An arginine with two jobs sits at the heart of this site: it lies on a strand of the target, and the starting binder reaches it with both a side-chain charge and its own backbone. The target is the DNA repair protein RecO from Sphingomonadales, and the sequence used here may be one domain of it. The binder is a nanobody of 112 residues. Everything said below about structure or binding is computed, and none of it is measured.

Target, RecO: MHLRAEAILLSIRSHGEHGAVVRALTEEHGLLPGYVRGGRSRRLRPVLQPANIVLGDWRARTEEQLAALTVEPIRSRAALFAEPLPAAALEWVTALAAATLPEGQPYPRIWAALDGVIGAVEAAPSARGWALPLARYELLLLAELGYGLDADRLPQELREGGSADWPAIFAALRTTGEALERNLLAERRADLPSARARLVERLQRAVA

Starting nanobody: EVQLVESGGGLVQAGGSLRLSCVASGIGSRIYAWAWYRQPPGNERDWVATIIDDGTYIADSVKGRFTVSRDNAKNTLYLQMNSLEPEDTATYYCWDVKRDIWGQGTLVTVSS

Predicted structure:
């Protein structure tokens, strides 16, 4: 395999003495794992962060191998990680995708929704501008992976777009959170439900 | 669905040995890259050892004391730990690198 694509970085994990295992989302090729040699170097450390966009070059001899990945920066979101609530949002939305999306299957609607949520976090003056998009991102992910909720059970504000007050947004987040826990997260990693709970708790404090 | 289960942890005296096992279930194909990580109390999870295909890689801090191996017939990854030191005290985790699947961990305590 030799593949070159723009990608949203989802997760980065130190591996070996000097490298990192990176999971990145591409529009046309889905989630792609790769090993970045020297991924903990001074040059690459600021590039290899969740929500950053890179141009990636994946090389492997077989589908079973972990590809060698080289990256060139396109767009940095590093500044958002200095702010606790935006950081928690970016960490959650990227970790959710990394934990749930199957390798190599394209999900162009999820790709667009993830890019949209990250963009909203970047542009909005407060969580009011991205909290509903975050709930919609979770809902879309559930639907695309086969766990869509019946329209009758969804808050009206989630179904067709529009505005919502905070009680409606938190009701939506409770609904999607329960569905994620039941269908996608129960057997994967115990830390993901805690990360989401921390994000929701921070949101509640911010609007209180 | 793939599950990884570690075992073999426990309390051991400094200078002693332990052998950890990680059994994989629900695998339709073999695990290409398999790793051990450890998390000392109050610290981040650190890389210990990796098997990729037939190649093995060991972290410098444990080289010469730890050995990683696998038995493909049993879908089991092993970590042989010799000459254990108190700083080896940690929860040890098994990781399917490509699938990003972790085990629950097994606690190793090395007393002085």
């Amino acid at each position: 395999m030799h593949l070159r694509a723009e990608a949203i970085l989802l997760s980065i994990r130190s591996h070996g003495e000097h490298g990192a295992v990176v999971r990145a989302l591409t529009e046309e090729h889905g989630l792609l794992p790769g090993y970045v040699r020297g991924g903990r170097s001074r040059r690459l450390r600021p590039v290899l962060q969740p929500a950053n966009i890179v141009l990636g070059d994946w090389r492997a001899r077989t589908e079973e191998q972990l590809a060698a990945l080289t990256v060139e920066p396109i767009r940095s979101r590093a500044a958002l990680f200095a702010e606790p609530l935006p950081a928690a949002a970016l960490e959650w939305v990227t970790a959710l995708a990394a934990a749930t999306l199957p390798e190599g299957q394209p999900y162009p609607r999820i790709w667009a929704a993830l890019d949209g949520v990250i963009g909203a976090v970047e542009a909005a003056p407060s969580a009011r501008g991205w909290a509903l998009p975050l709930a919609r991102y979770e809902l879309l992910l559930l639907a695309e992976l086969g766990y869509g909720l019946d329209a009758d059970r969804l808050p009206q504000e989630l179904r067709e777009g529009g505005s919502a007050d905070w009680p409606a947004i938190f009701a939506a987040l409770r609904t999607t959170g329960e569905a994620l826990e039941r269908n996608l997260l129960a057997e994967r990693r115990a830390d993901l439900p805690s990360a989401r709970a921390r994000l929701v708790e921070r949101l509640q404090r911010a609007v209180a | 669905e793939v599950q990884l289960v570690e075992s073999g942890g426990g309390l051991v005296q400094a200078g002693g040995s332990l052998r950890l096992s990680c059994v994989a279930s629900g695998i339709g194909s073999r695990i290409y890259a398999w790793a051990w990580y450890r998390q000392p109390p109050g610290n981040e999870r650190d890389w210990v050892a990796t098997i990729i295909d037939d190649g093995t890689y060991i972290a410098d801090s444990v080289k010469g004391r730890f050995t990683v191996s696998r038995d493909n017939a049993k879908n089991t990854l092993y970590l042989q730990m010799n000459s254990l030191e108190p700083e080896d005290t940690a929860t040890y985790y098994c990781w399917d690198v490509k699938r990003d699947i972790w085990g629950q961990g097994t606690l190793v305590t090395v007393s002085s």

Numbering runs sequentially along each chain, so nanobody positions do not follow an antibody scheme. The arginine is R23 of the target. Around it lie R13, S14, H15 and V21 on strands, and loops that bring in G16, E17, R61, E63, E64, Q65, L66 and E103. The surface is therefore mostly charged and polar, with small greasy patches at V21 and L66.

In the starting nanobody, CDR3 does much of the work. D100 forms a salt bridge with R23, the backbones of V97 and K98 hydrogen-bond to R23, and K98 also forms a salt bridge with E103. W95 lies across R13, H15 and V21. In CDR2, T50 hydrogen-bonds to H15. In CDR1, R30 pairs with E64, and Y32 covers E64, Q65 and L66. The framework adds Y37, W47, D60 and W102 along the strand side. This nanobody is the first parent sequence, and each mutant below is compared with the parent sequence of its moment.

The first mutant carries D100S, in CDR3, and its predicted binding is reduced. In the parent sequence D100 rests against R23 and forms a salt bridge with it. The model does not settle on a trustworthy placement for the mutant, so its new contacts cannot be read. A likely reason for the drop is that serine has no charge to offer the arginine. The parent sequence stays as it is.

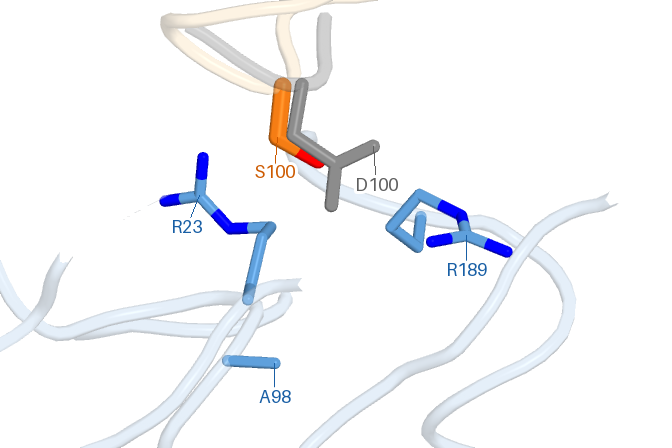
Close-up of D100S, with the old side chain in gray, the new one in orange and the target's R23, A98 and R189 in blue. Only one of the repeated predictions is pictured each time, with dashes for its possible hydrogen bonds; the text counts only contacts that most of the models share.

The next mutant carries V97D, also in CDR3, and it is predicted to bind far better. V97 touches V21 and uses its backbone to hydrogen-bond to R23. D97 forms a salt bridge with R23, hydrogen-bonds to H15, and lies against R13, H15 and V21, while its backbone bonds to R13 instead. An acid among basic residues plausibly accounts for part of the gain. The whole nanobody also shifts on the target, however: Y32 moves from E64 and Q65 to R23 and P33, and Y37 leaves R13. The edit is therefore not a clean swap of one side chain. V97D is carried into the parent sequence.

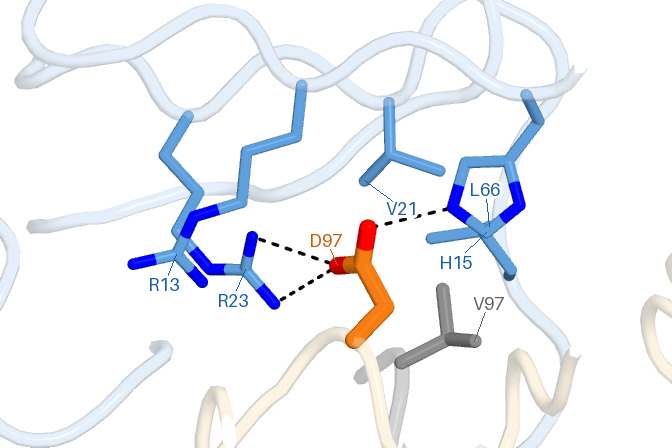
Close-up of V97D, with the target's R13, H15, V21, R23 and L66 drawn.

A mutant with three edits follows, I52N and Y57D in CDR2 and D97I in CDR3, and its predicted binding is improved. I97 gives up the salt bridge with R23 and the hydrogen bond to H15, but lies against H15 and V21, and its backbone bonds to R23 again. I52 had touched Y35 and L66 of the target, and Y57 had touched Y35; neither N52 nor D57 keeps a steady contact. The pose shifts once more, bringing Y32 back to E64 and Y37 onto H15. A greasy side chain suits V21, which may help, but the three edits arrive together and the contacts do not show which of them matters. All three join the parent sequence.

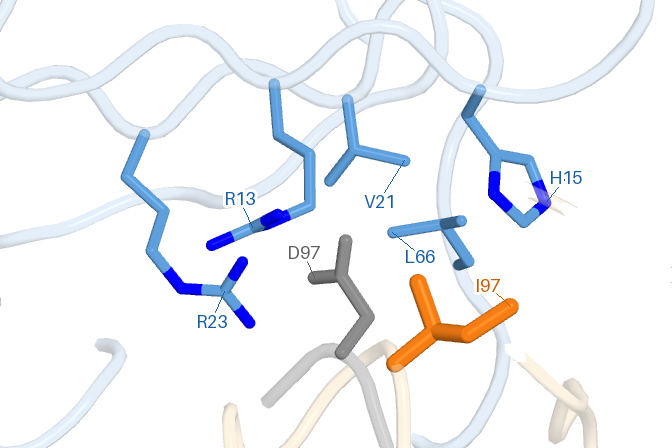
Close-up of D97I, with the target's R13, H15, V21, R23 and L66 drawn.

Y32F in CDR1, T50Y in CDR2 and K98R in CDR3 come together in the next mutant, which scores far below the parent sequence. F32 still touches E64 but no longer Q65. Y50 stays against H15 without the hydrogen bond that T50 makes there. R98 keeps the salt bridge with E103 and the backbone bond to R23, and its side chain hydrogen-bonds to the backbones of E63, E64 and Q65, so on paper it loses little. The missing bond to H15 is one candidate for the drop, but nothing here separates the three edits. The parent sequence is unchanged.

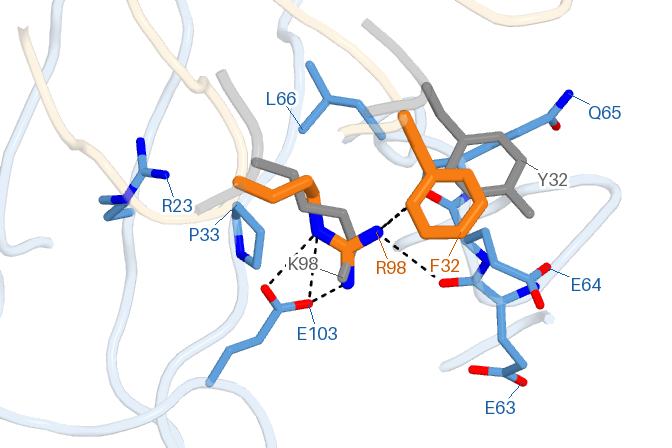
Close-up of K98R and Y32F, with the target's R23, P33, E63, E64, Q65, L66 and E103 drawn.

The mutant with S29D in CDR1 and R99E and D100W in CDR3 is predicted to bind worse. W100 covers a good deal of surface, touching S11, I12, R13, V21 and R23, yet the salt bridges that D100 makes with R23 and R189 are gone. E99 brings a negative charge close to E103, which is also negative, and D29 finds no steady partner. The backbones of I97 and K98 both let go of R23. Broad aromatic contact apparently does not make up for these changes, though the blame cannot be divided among the edits. None of them is kept.

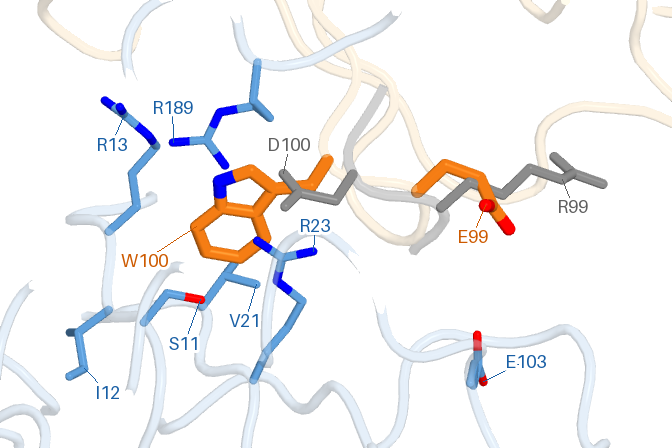
Close-up of D100W and R99E, with the target's S11, I12, R13, V21, R23, E103 and R189 drawn.

With D54K, in CDR2, predicted binding is essentially unchanged. D54 forms a salt bridge with R61, and K54 has no steady contact with the target, as expected when a positive charge replaces the partner of an arginine. Y37 also loses its contact with H15, and D100 its bridge to R189. Since the prediction hardly moves, the pairing with R61 seems to contribute little. The parent sequence keeps D54.

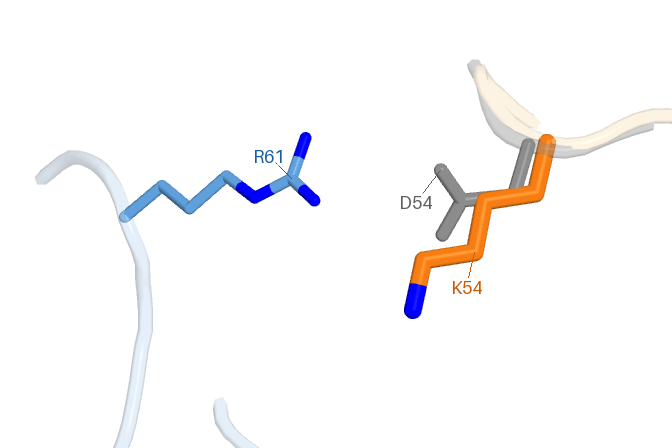
Close-up of D54K, with the target's R61 drawn.

I97A, in CDR3, gives a mutant whose predicted binding is reduced. I97 lies against H15 and V21 and hydrogen-bonds to R23 through its backbone. A97 keeps the backbone bond, but its short side chain no longer reaches the other two. Y37 and T50 lose their hydrogen bonds to H15 as well, while D57 gains one to the backbone of E17. This edit comes alone, so it does test the side chain at this position, and the lost bulk is the likely reason. I97 remains in the parent sequence.

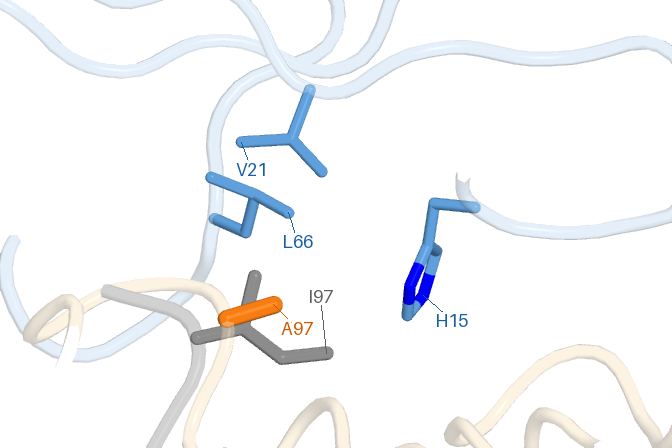
Close-up of I97A, with the target's H15, V21 and L66 drawn.

D100E, in CDR3, is predicted to bind far worse. The charge is the same and the side chain is only one carbon longer. E100 still rests against R23, but the salt bridges to R23 and R189 are both absent from the model. Negative charge alone is therefore not enough at this position; the length of the side chain appears to matter too. D100 stays.

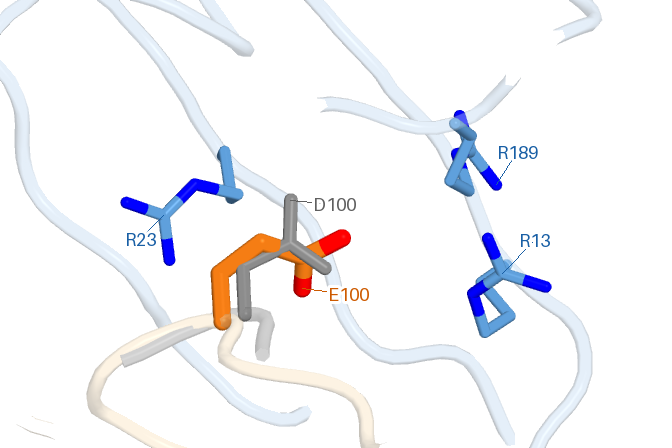
Close-up of D100E, with the target's R13, R23 and R189 drawn.

The mutant with Y32A, in CDR1, scores above the parent sequence. Y32 lies against E64 and Q65, and the much smaller A32 still touches both. R30, nearby in the same loop, now rests against E64 too. The contacts do not fully explain the gain, but they suggest that the tyrosine ring is not needed here. Y32A is carried into the parent sequence.

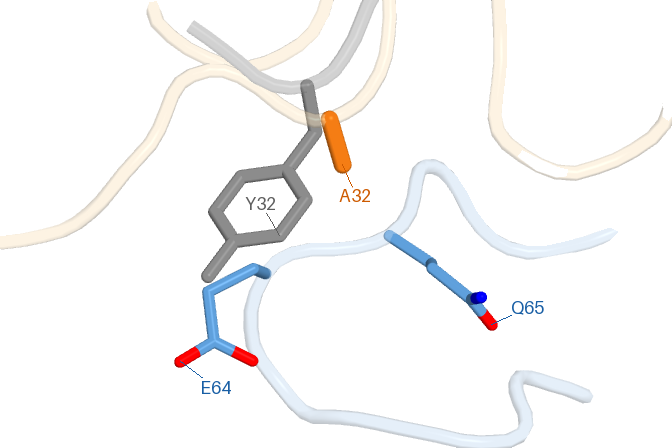
Close-up of Y32A, with the target's E64 and Q65 drawn.

T50S and I58A in CDR2 come with D100I in CDR3, and the predicted binding of this mutant is greatly reduced. I100 touches R13 and R23 but cannot form the salt bridge that D100 has with R23. S50 loses the hydrogen bond to H15, and A58 loses what was only a slight contact with E17. I97's backbone lets go of R23, although R30 gains a salt bridge with E64. The uncharged residue at 100 is a plausible cause, since D100S also lowers the prediction by itself, but the other two edits may contribute. The parent sequence stands.

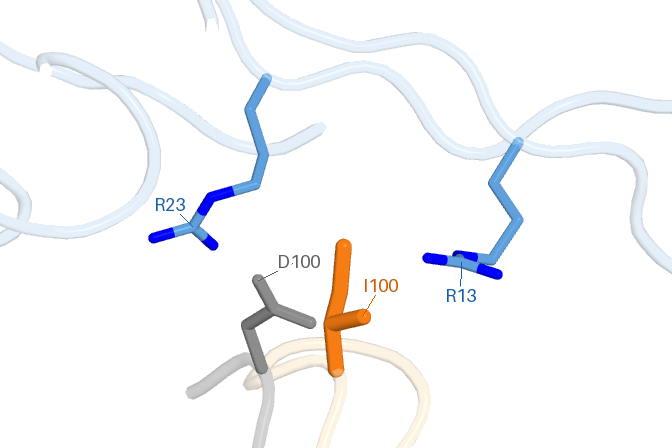
Close-up of D100I, with the target's R13 and R23 drawn.

S29D, in CDR1, this time tested alone, leaves predicted binding about the same. S29 only grazes E64. D29 sits more firmly against it, with two negative charges close together. Like charges repel, so a penalty might be expected, but none shows; the added contact may offset it. The parent sequence keeps S29.

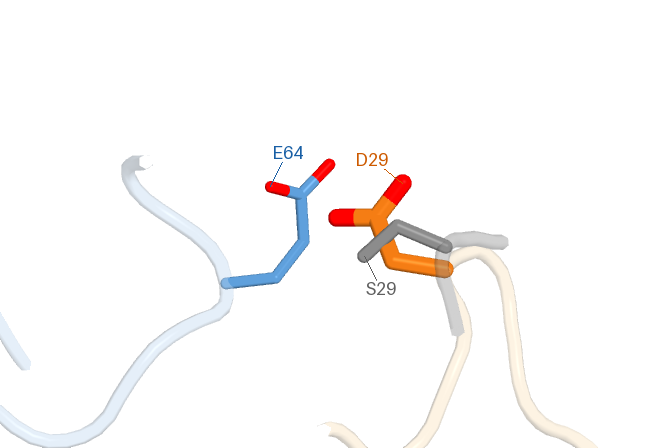
Close-up of S29D, with the target's E64 drawn.

In the mutant with A32T, in CDR1, predicted binding does not noticeably change. T32 touches E64 and Q65 just as A32 does, and its side chain adds a hydrogen bond to the backbone of E64. R30, however, no longer rests against E64, and the gain and the loss may cancel. The parent sequence retains A32.

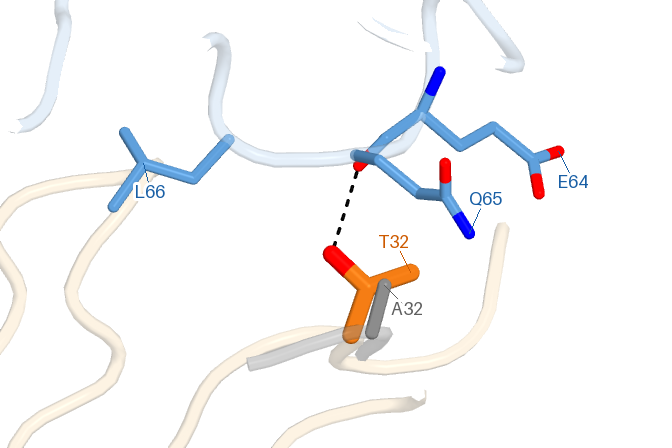
Close-up of A32T, with the target's E64, Q65 and L66 drawn.

S29Y in CDR1, D54W in CDR2 and K98S in CDR3 form the next mutant, which is predicted to bind far worse. K98 has a salt bridge with E103, a side-chain hydrogen bond to the backbone of E63 and a backbone bond to R23; S98 keeps only a hydrogen bond to R23. W54 leaves R61 for Y35, A67 and A68 of the target and hydrogen-bonds to the backbone of L66, while Y29 has no steady contact. The nanobody also shifts position. Losing the lysine's charge beside E103 is a reasonable suspect, but no single edit can be blamed. The parent sequence is unchanged.

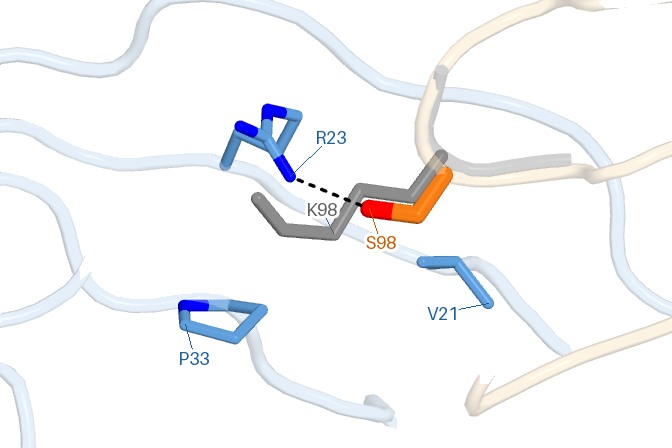
Close-up of K98S, with the old binder laid onto the new pose and the target's V21, R23 and P33 drawn.

A59H, in CDR2, scores level with the parent sequence. Both A59 and H59 make only marginal contact with E17, and the neighboring D60 loses some of its contact with the same residue. A side chain at the margin has little to gain or lose, which fits the flat result. A59 stays.

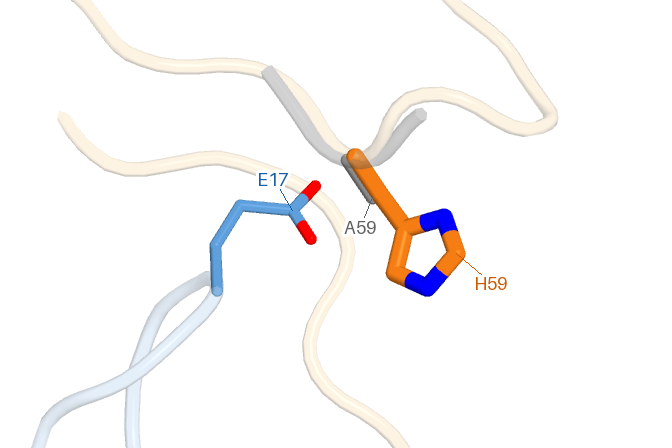
Close-up of A59H, with the target's E17 drawn.

The mutant with A35I, at the end of CDR1, shows a large drop in predicted binding. A35 has only a light contact with H15, and the model gives no reliable placement for the mutant, so the contacts cannot explain the result. Isoleucine is much bulkier than alanine, and a lack of room is a fair guess. The parent sequence keeps A35.

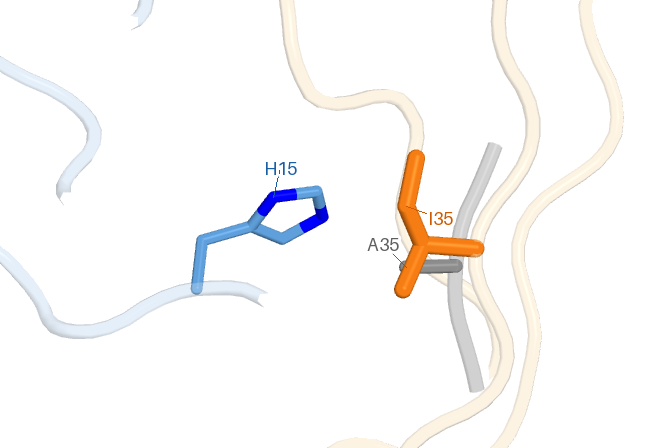
Close-up of A35I, with the target's H15 drawn.

A59V, in CDR2, brings no real change in predicted binding. V59 has no steady contact with the target, and D60 again loses some of its contact with E17. As with histidine, the side chain at this position seems to matter little. The parent sequence remains as it was.

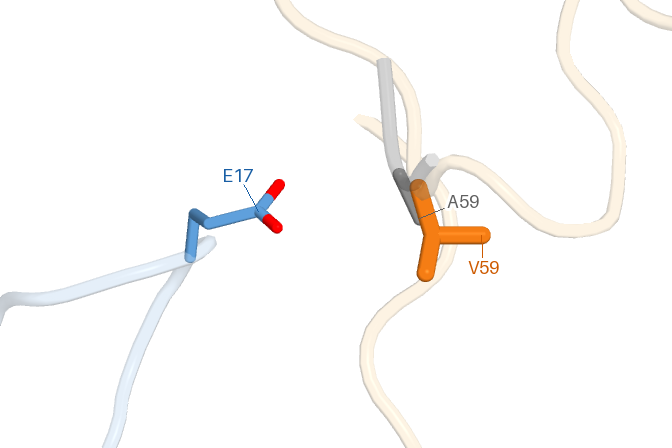
Close-up of A59V, with the target's E17 drawn.

The best design overall is the parent sequence that emerges from Y32A. It differs from the starting nanobody by Y32A, I52N, Y57D and V97I, and it is predicted to bind far better than that start. Its modelled interface is a confident one.

Final nanobody: EVQLVESGGGLVQAGGSLRLSCVASGIGSRIAAWAWYRQPPGNERDWVATINDDGTDIADSVKGRFTVSRDNAKNTLYLQMNSLEPEDTATYYCWDIKRDIWGQGTLVTVSS

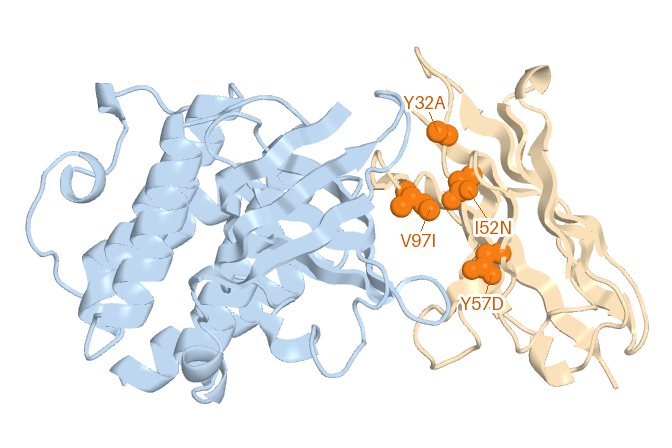
The whole final complex, with the target in pale blue, the binder in pale orange and the side chains that differ from the start as orange spheres.

What this target wants, as far as the predictions go, is first of all an aspartate at 100 to pair with R23. Serine and the longer glutamate each lower the prediction on their own, and tryptophan and isoleucine do no better in mutants that carry other edits. At 97 the predictions favor a side chain with some bulk against V21: isoleucine does better than alanine. Aspartate also does well there, but in a different pose, so the two are not directly comparable.

Some positions are less settled. T50 hydrogen-bonds to H15, and K98 pairs with E103 while its backbone holds R23. Both look worth keeping, but their replacements are tested only alongside other edits. The same caution applies to N52 and D57, which arrive with I97 and make no steady contact when they do. W95, Y37, W47, D60 and W102 line the strand side and are never varied, so their importance is inferred from contacts alone.

Near E64 and Q65, a small residue at 32 is enough: alanine is favored over tyrosine, and threonine does equally well. Positions 29, 54 and 59 tolerate the single edits tried, which makes them poor places to look for large gains. The predictions advise against removing or lengthening the acid at 100, trimming the side chain at 97, and adding bulk at 35.